Designing a minibinder for a response regulator receiver protein

The target is a response regulator receiver protein from Sphingobacteriaceae.

Target sequence: MSKKIIVIEDNHDILDMIAYILEDEGYQVISSLNSEPLEDVENHKPNLILLDDWLPDSYGHDLCRELKASPATAHIPVLLISSVRNLQEIALECNADGFIRKPFDIEYLISTVRHHLDVKPLETSGH

Starting binder sequence: QDIEEVMAIVRQIIDPIRYHNGLKSIKSDLEKAYRLLRDREIEQAQQLLDYLAERRERNRSVRRAIRALEILARMLRARAQ

The predicted pose of the binder on its target:
Amino acid sequence: MSKKIIVIEDNHDILDMIAYILEDEGYQVISSLNSEPLEDVENHKPNLILLDDWLPDSYGHDLCRELKASPATAHIPVLLISSVRNLQEIALECNADGFIRKPFDIEYLISTVRHHLDVKPLETSGH
Amino acid sequence: QDIEEVMAIVRQIIDPIRYHNGLKSIKSDLEKAYRLLRDREIEQAQQLLDYLAERRERNRSVRRAIRALEILARMLRARAQ
Repeated sequence: MSKKIIVIEDNHDILDMIAYILEDEGYQVISSLNSEPLEDVENHKPNLILLDDWLPDSYGHDLCRELKASPATAHIPVLLISSVRNLQEIALECNADGFIRKPFDIEYLISTVRHHLDVKPLETSGH
Repeated sequence: QDIEEVMAIVRQIIDPIRYHNGLKSIKSDLEKAYRLLRDREIEQAQQLLDYLAERRERNRSVRRAIRALEILARMLRARAQ
């Protein structure tokens, strides 16, 4: 069963790059330049959300906080991506499952995504 | 800034490509395409990238490098407009 990842990044070229890398790793990717897919997360049923912190319509850490506060979505791993110096503190405050600094290291991106997909309670009880 | 980020990603993909035998010339061509783009010789870089893509290389790192270089070319072309 192919894992599904929502990727939200407001830079078209960076989004293309991330989506290509993750698709090449075998994931199904839902990519968006804005937070719109998060309005319908329960329908998309993603296994992980990769979320830029600075978006044109909101801050990713605010969206992460909302996702973690809702019982319907709190179980979905959320990784923040940002260049801000205090990203670790922001990630802890919003209950993100992890973070990736920009400019990102590709192998770190791949391994971090794989890690959080492997340990989550499976959508996925498919042992 | 975004260009620098994509350029850094390109370096991460190209730098670890290891050769013996047939991949040395491919890495050399990827490096040339990067230098052409760094120097804003976009059409020359695109011609080289089209040549490399037509080879249908199966090596994952080479495929990723070509894609990343094409994204960089697109970004640079947009700024030249």

All structures and binding effects described here are computed predictions rather than measurements.

1. What do D2S, R63I and A68R together do to binding? The binder's D2 hydrogen-bonds to the target's N11, while in helix 4, R63 forms a salt bridge with target D24 and A68 rests against target M17. The mutations sharply impair predicted binding, leaving no reliable docked arrangement. Losing a charge pair or crowding M17 could be responsible, but the effects can't be separated.

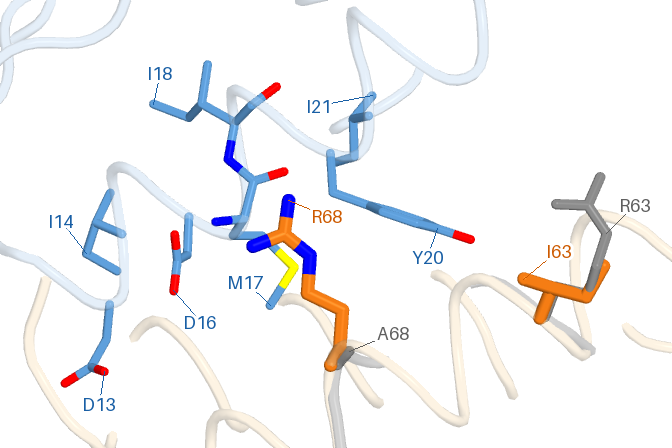
R63I and A68R overlaid on the earlier design's pose near target M17 and Y20, with old side chains gray, new ones orange and target residues blue. Dashes in these pictures mark polar contacts in a single prediction; the description keeps to bonds found in a majority of the models.

2. Suppose S61N were present, at a helix 4 position with no lasting target contact. Would this be a poorer binder? No, it is predicted to be about as good as before. Asparagine makes no steady contact either, which probably explains the indifference, although packing against target N11 and K102 slips elsewhere. The starting design stays.

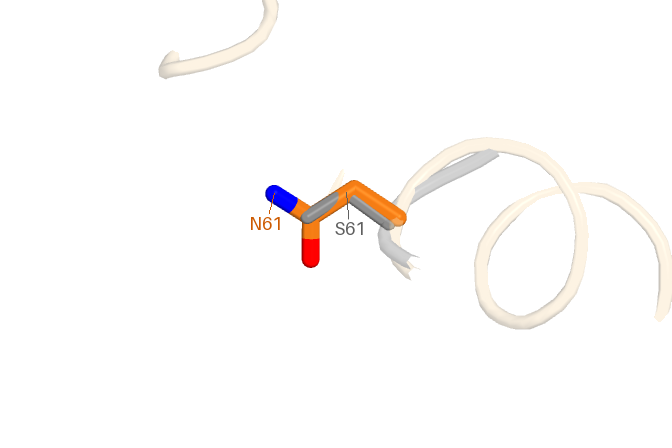
S61N, with no target residue close enough to draw.

3. True or false: R67S, replacing a helix 4 arginine that pairs with target D16 and lies against target Y20, strengthens binding? False; predicted binding gets much weaker, and the binder has no convincing placement. Serine likely lacks both the reach to cover the ring and the charge to attract the aspartate.

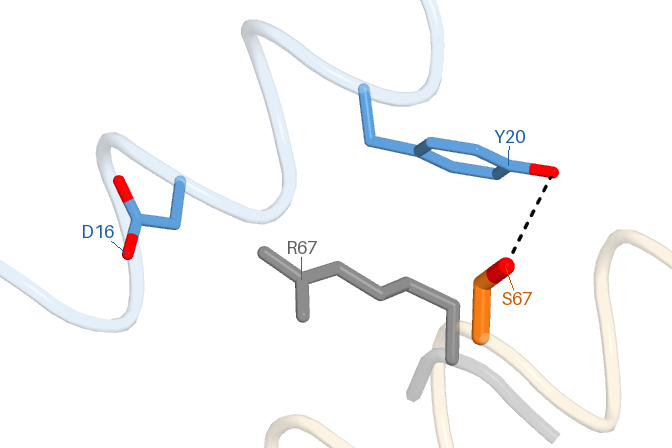
R67S beside target D16 and Y20.

4. Is it true that E5R would leave binding unaffected? In helix 1, E5 sits against the target's I14, K102 and P103. No, predicted binding drops steeply, with no dependable complex. Placing a positive charge beside K102 is a plausible cause.

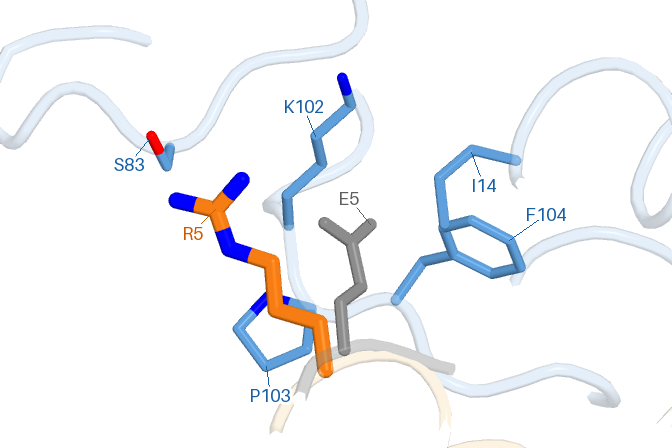
E5R near target I14, K102 and P103.

5. Does R67W improve or worsen binding, with tryptophan taking over arginine's place at target D16 and Y20? It worsens it in the prediction. The new ring lies against target D16, M17 and Y20, but the salt bridge is gone, and the binder's E5 and A68 lose packing. Extra bulk seems a poor trade for the charge.

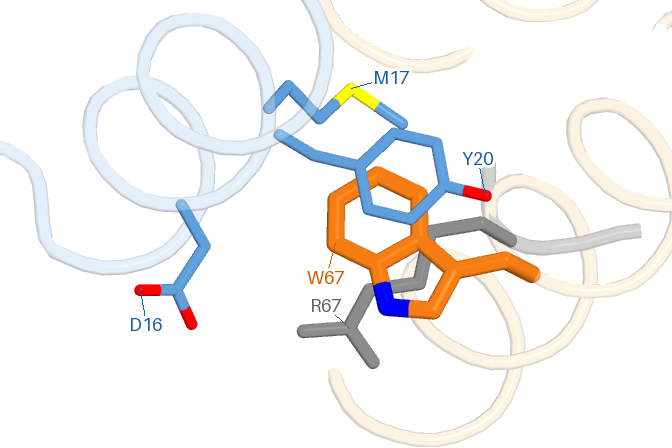
R67W against target D16, M17 and Y20.

6. What happens to binding with D2E and E5P? The loop residue D2 contacts target N11, and E5 touches target I14, K102 and P103. Predicted binding is badly impaired, and no clear docking emerges. Proline removes a charge and may distort helix 1, though D2E could contribute.

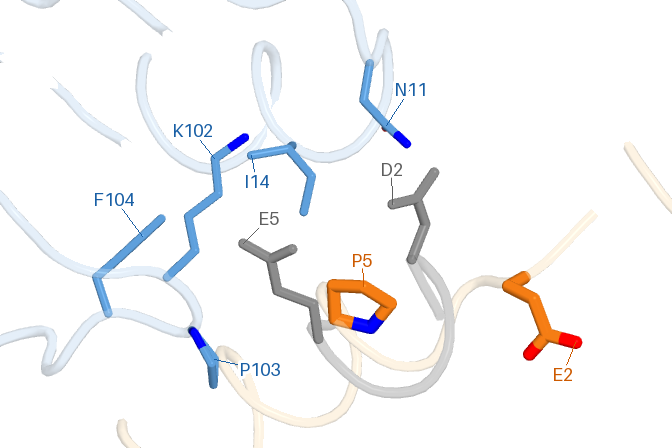
E5P and D2E near target N11, I14 and K102.

7. Suppose the binder carried R60G and R67Y. R60, in helix 4, pairs with target D24 and E25 and hydrogen-bonds to the D24 backbone, while R67 engages target D16 and Y20. Would it be a poorer binder? Yes, a far poorer one by prediction, with its placement uncertain. Both mutations remove positive charges facing an acidic surface, a likely reason.

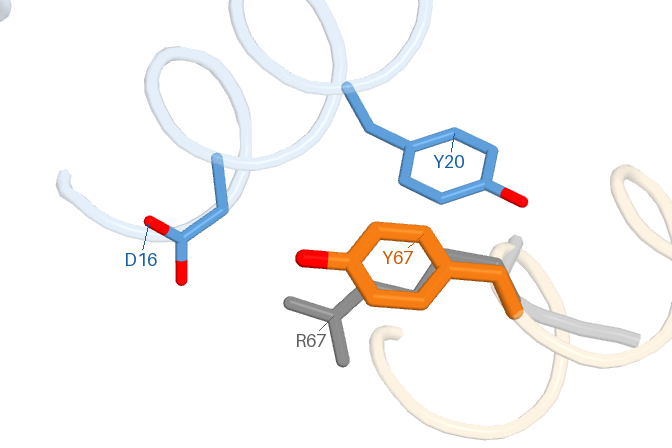
R67Y beside target D16 and Y20.

8. True or false: D2L, Q12V and M75R strengthen binding? D2 bonds to target N11, Q12 in helix 1 hydrogen-bonds to the backbone of target F104 and I106, and M75 in helix 4 leans on target D13. False; modelled binding is far weaker, without a trustworthy complex. Leucine and valine side chains cannot hydrogen-bond, which may matter, but no single mutation can be blamed.

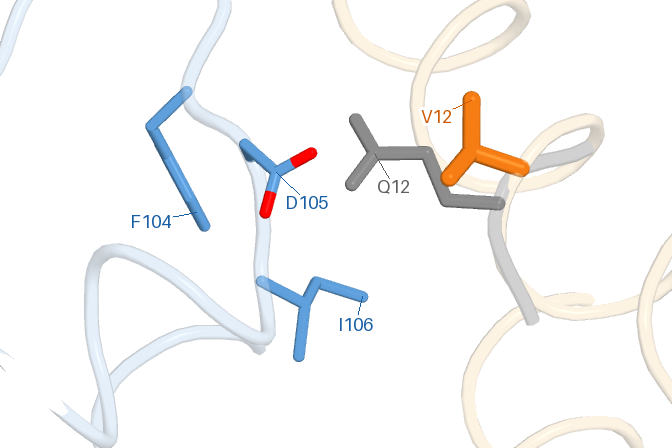
Q12V overlaid on the earlier design's pose beside target F104, D105 and I106.

9. Would E5W, Q12I and M75N leave binding unaffected? E5 lies by target K102 and P103, Q12 grips the target's backbone at F104 and I106, and M75 touches target D13. No, predicted binding falls a long way, and the binder finds no settled position. Helix 1 may need polar groups along this target loop, although M75N clouds that reading.

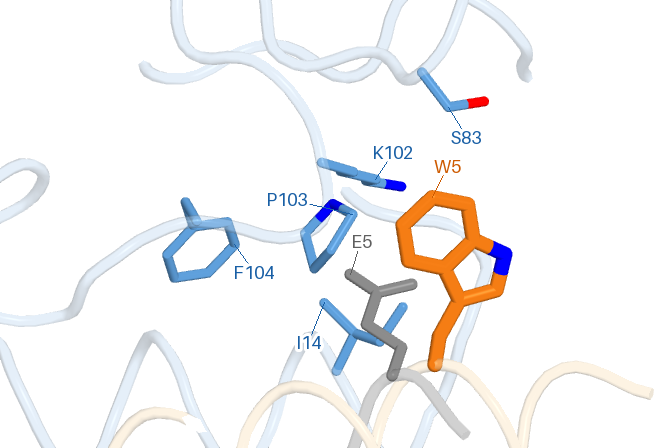
E5W near target I14, K102 and P103.

10. Does R63D, at the arginine paired with target D24, improve or worsen binding? It worsens predicted binding greatly, leaving no credible docking. An attraction presumably becomes a repulsion between aspartates.

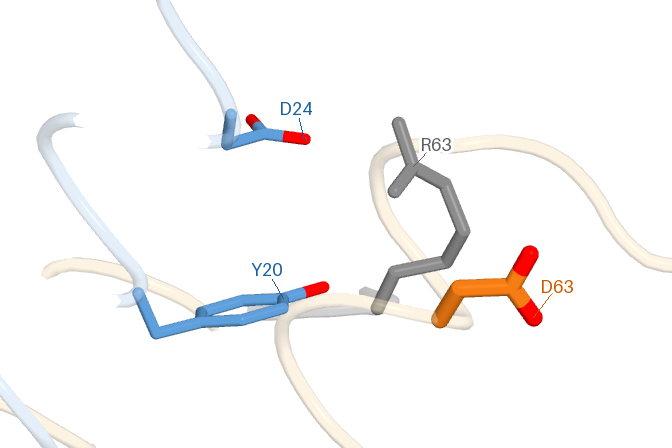
R63D near target Y20 and D24.

11. What do R67K and A68L do to binding? R67 meets target D16 and Y20, and A68 touches target M17. Together they enhance predicted binding. Lysine keeps the salt bridge and the contact with Y20, and leucine rests on M17. The binder's R64 also reaches target I21, while E5 and Q12 lose some packing. The fit may be snugger, but neither mutation can take the credit alone. Both carry forward into the best design so far.

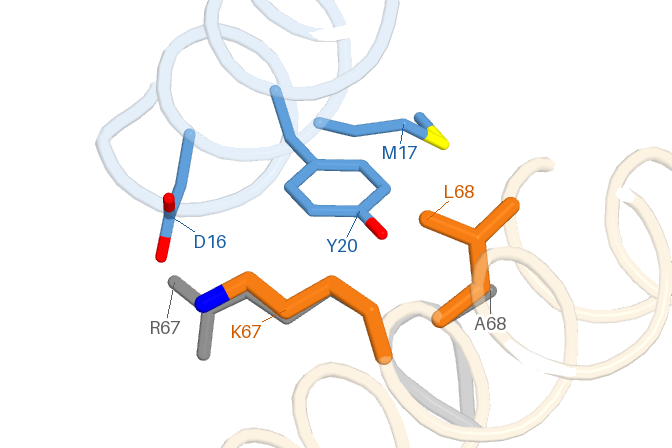
R67K and A68L beside target D16, M17 and Y20.

12. Suppose D2N, I9D and R64L were added. D2 bonds to target N11, and I9 in helix 1 nestles against target M17, F104 and I106. R64 in helix 4 covers target Y20 and I21 and pairs with D24 and E25. Would binding be poorer? Yes, far poorer in the prediction, with no reliable complex. Burying an aspartate among nonpolar residues is probably costly, as may be losing the polar tip at position 64.

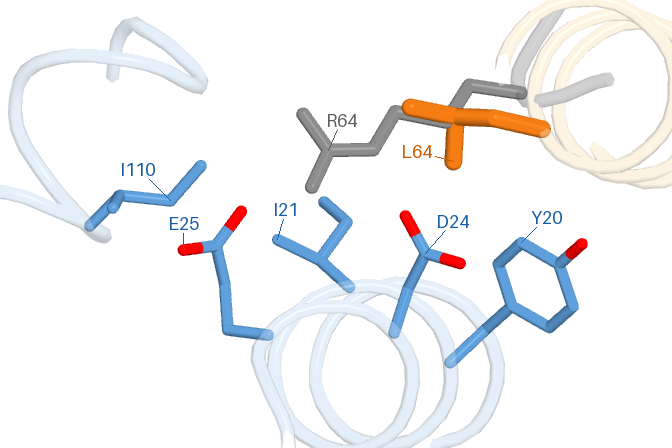
R64L near target Y20, I21, D24 and E25.

13. True or false: Q12M, R63F and K67M strengthen binding? Q12 bonds to the target's backbone at F104 and I106, R63 pairs with target D24, and K67 with target D16. False; predicted binding weakens drastically and the docking is uncertain. Nonpolar replacements likely leave those polar groups without partners.

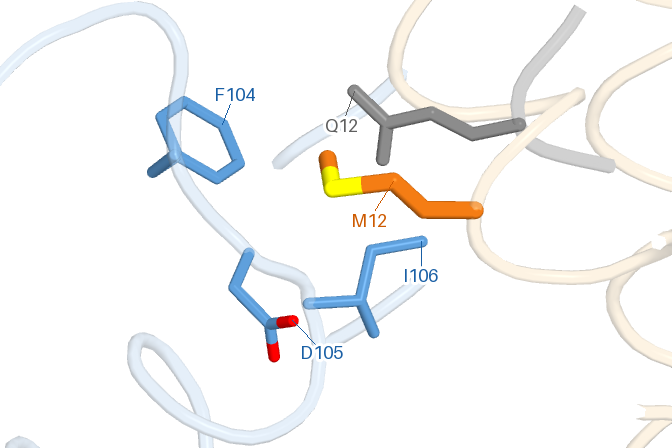
Q12M beside target F104, D105 and I106.

14. Is binding unaffected by R74Q, which replaces a helix 4 arginine bridging target D13 and D16? No, predicted binding drops. Glutamine makes no lasting target contact, and new packing by the binder's V6 and Q12 apparently cannot make up for the lost salt bridges.

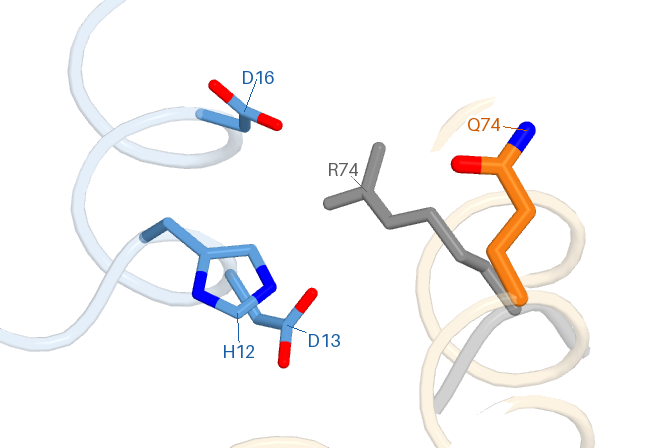
R74Q near the target's H12, D13 and D16.

15. Do Q12H and R74H improve or worsen binding? Q12 holds the target's backbone at F104 and I106, and R74 pairs with target D13 and D16. They worsen predicted binding severely. The binder's H12 only grazes target D105, and H74 manages a hydrogen bond to D13. Histidine, shorter and mostly neutral, seems unable to take over either role.

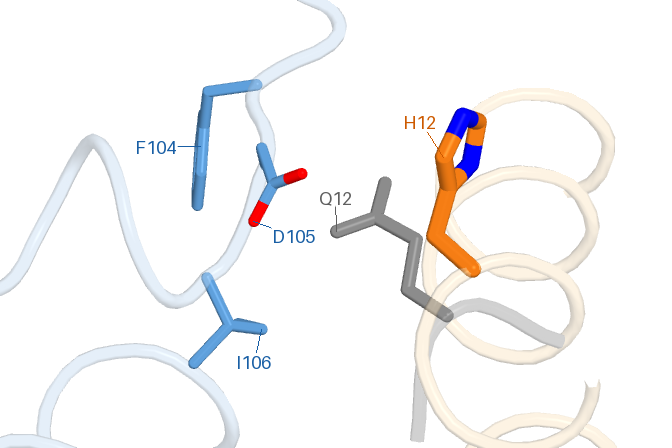
Q12H beside target F104, D105 and I106.

16. What is the effect of S25H and R64Y? S25, in helix 2, has no steady target contact, while R64 lies on target Y20 and I21 and pairs with D24 and E25. The mutations impair predicted binding. H25 also stays clear of the target. Y64 packs broadly, reaching target I106, and hydrogen-bonds to D24 and E25. The salt bridges at position 64 vanish and the backbone bonds made by the binder's Q12 shift, but the contacts don't single out a cause.

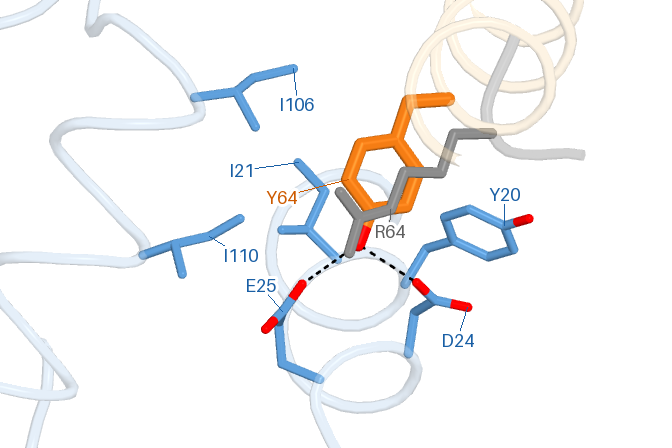
R64Y among target Y20, I21, D24, E25 and I106.

17. Suppose R63E and M75R were present, where R63 pairs with target D24 and M75 touches target D13. Would this be a poorer binder? Yes, it is predicted to be much poorer, with no convincing placement. As with R63D, an acid facing D24 probably repels, and M75R's share is unknown.

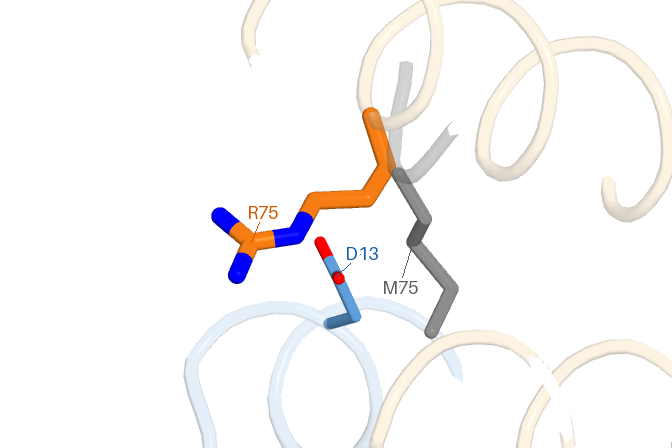
M75R beside target D13.

18. True or false: I9Q, R64Y and M75A strengthen binding? I9 sits against target M17, F104 and I106, R64 spans target Y20, I21, D24 and E25, and M75 touches target D13. True, predicted binding improves. Q9 packs against target I14, M17, P103 and F104 and hydrogen-bonds to the F104 backbone, as Q12 gives up its backbone bonds. Y64 makes the same contacts as in variant 16, and A75 only brushes D13. The binder's E5 gains a salt bridge to target K102 and replaces D2 in bonding to N11, though it nears the like-charged target E9. Since R64Y also appears in a variant that fares worse, the gain may depend on its companions. All three mutations join the best design so far.

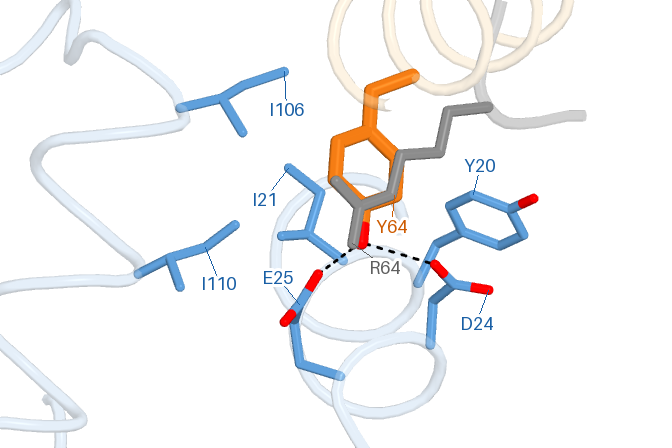
R64Y surrounded by target Y20, I21, D24, E25 and I106.

19. Would L68G, removing the leucine that rests on target M17, leave binding unaffected? No, predicted binding rises, and the mutation is kept. Glycine scarcely reaches M17, so the contacts don't explain the gain. With Q9 and Y64 now in place, less bulk may let the helix settle more comfortably.

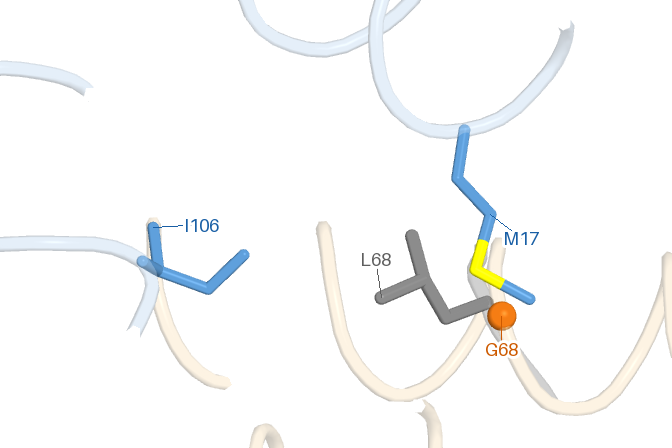
L68G near target M17 and I106.

Variant 19 is the best design overall. It carries I9Q, R64Y, R67K, A68G and M75A relative to the start, and is predicted to bind far better, with a confidently modelled interface.

Final binder sequence: QDIEEVMAQVRQIIDPIRYHNGLKSIKSDLEKAYRLLRDREIEQAQQLLDYLAERRERNRSVRYAIKGLEILARALRARAQ

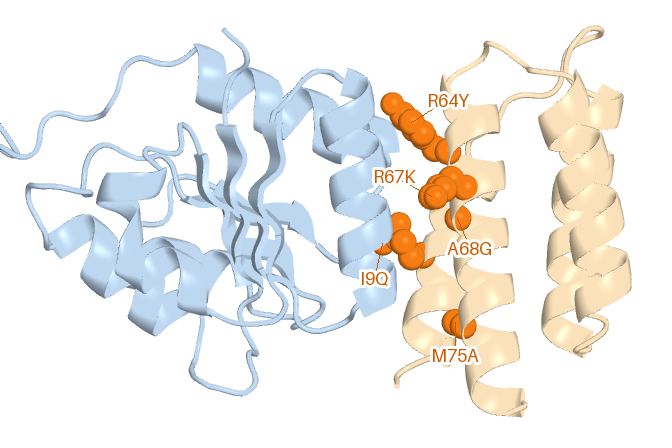
The final complex, with the target pale blue, the binder pale orange and side chains that differ from the start as orange spheres.

For this target, the predictions favor a helix 4 that brings positive charge to the acidic surface. The binder's R60 pairs with target E25 and E107, and R63 with D24. Position 67 suits a long, basic side chain lying across target Y20. Arginine is also preferred to glutamine at 74, though it makes no steady contact in the final model. The binder's I71 covers target D13, D16 and M17, and Y64 combines nonpolar packing with hydrogen bonds to D24 and E25. Tyrosine at 64 and small residues at 68 and 75 are supported only in this combination.

On helix 1, the predictions favor glutamate at 5 near target K102, glutamine at 9 to pack and reach the F104 backbone, and retaining Q12 and I13 along the target's P103 to I106 stretch. The clearest things to avoid are an acid at 63, arginine at 5, and serine or tryptophan at 67. Aspartate at 9 and replacements for Q12 also look risky, but appear only alongside other mutations.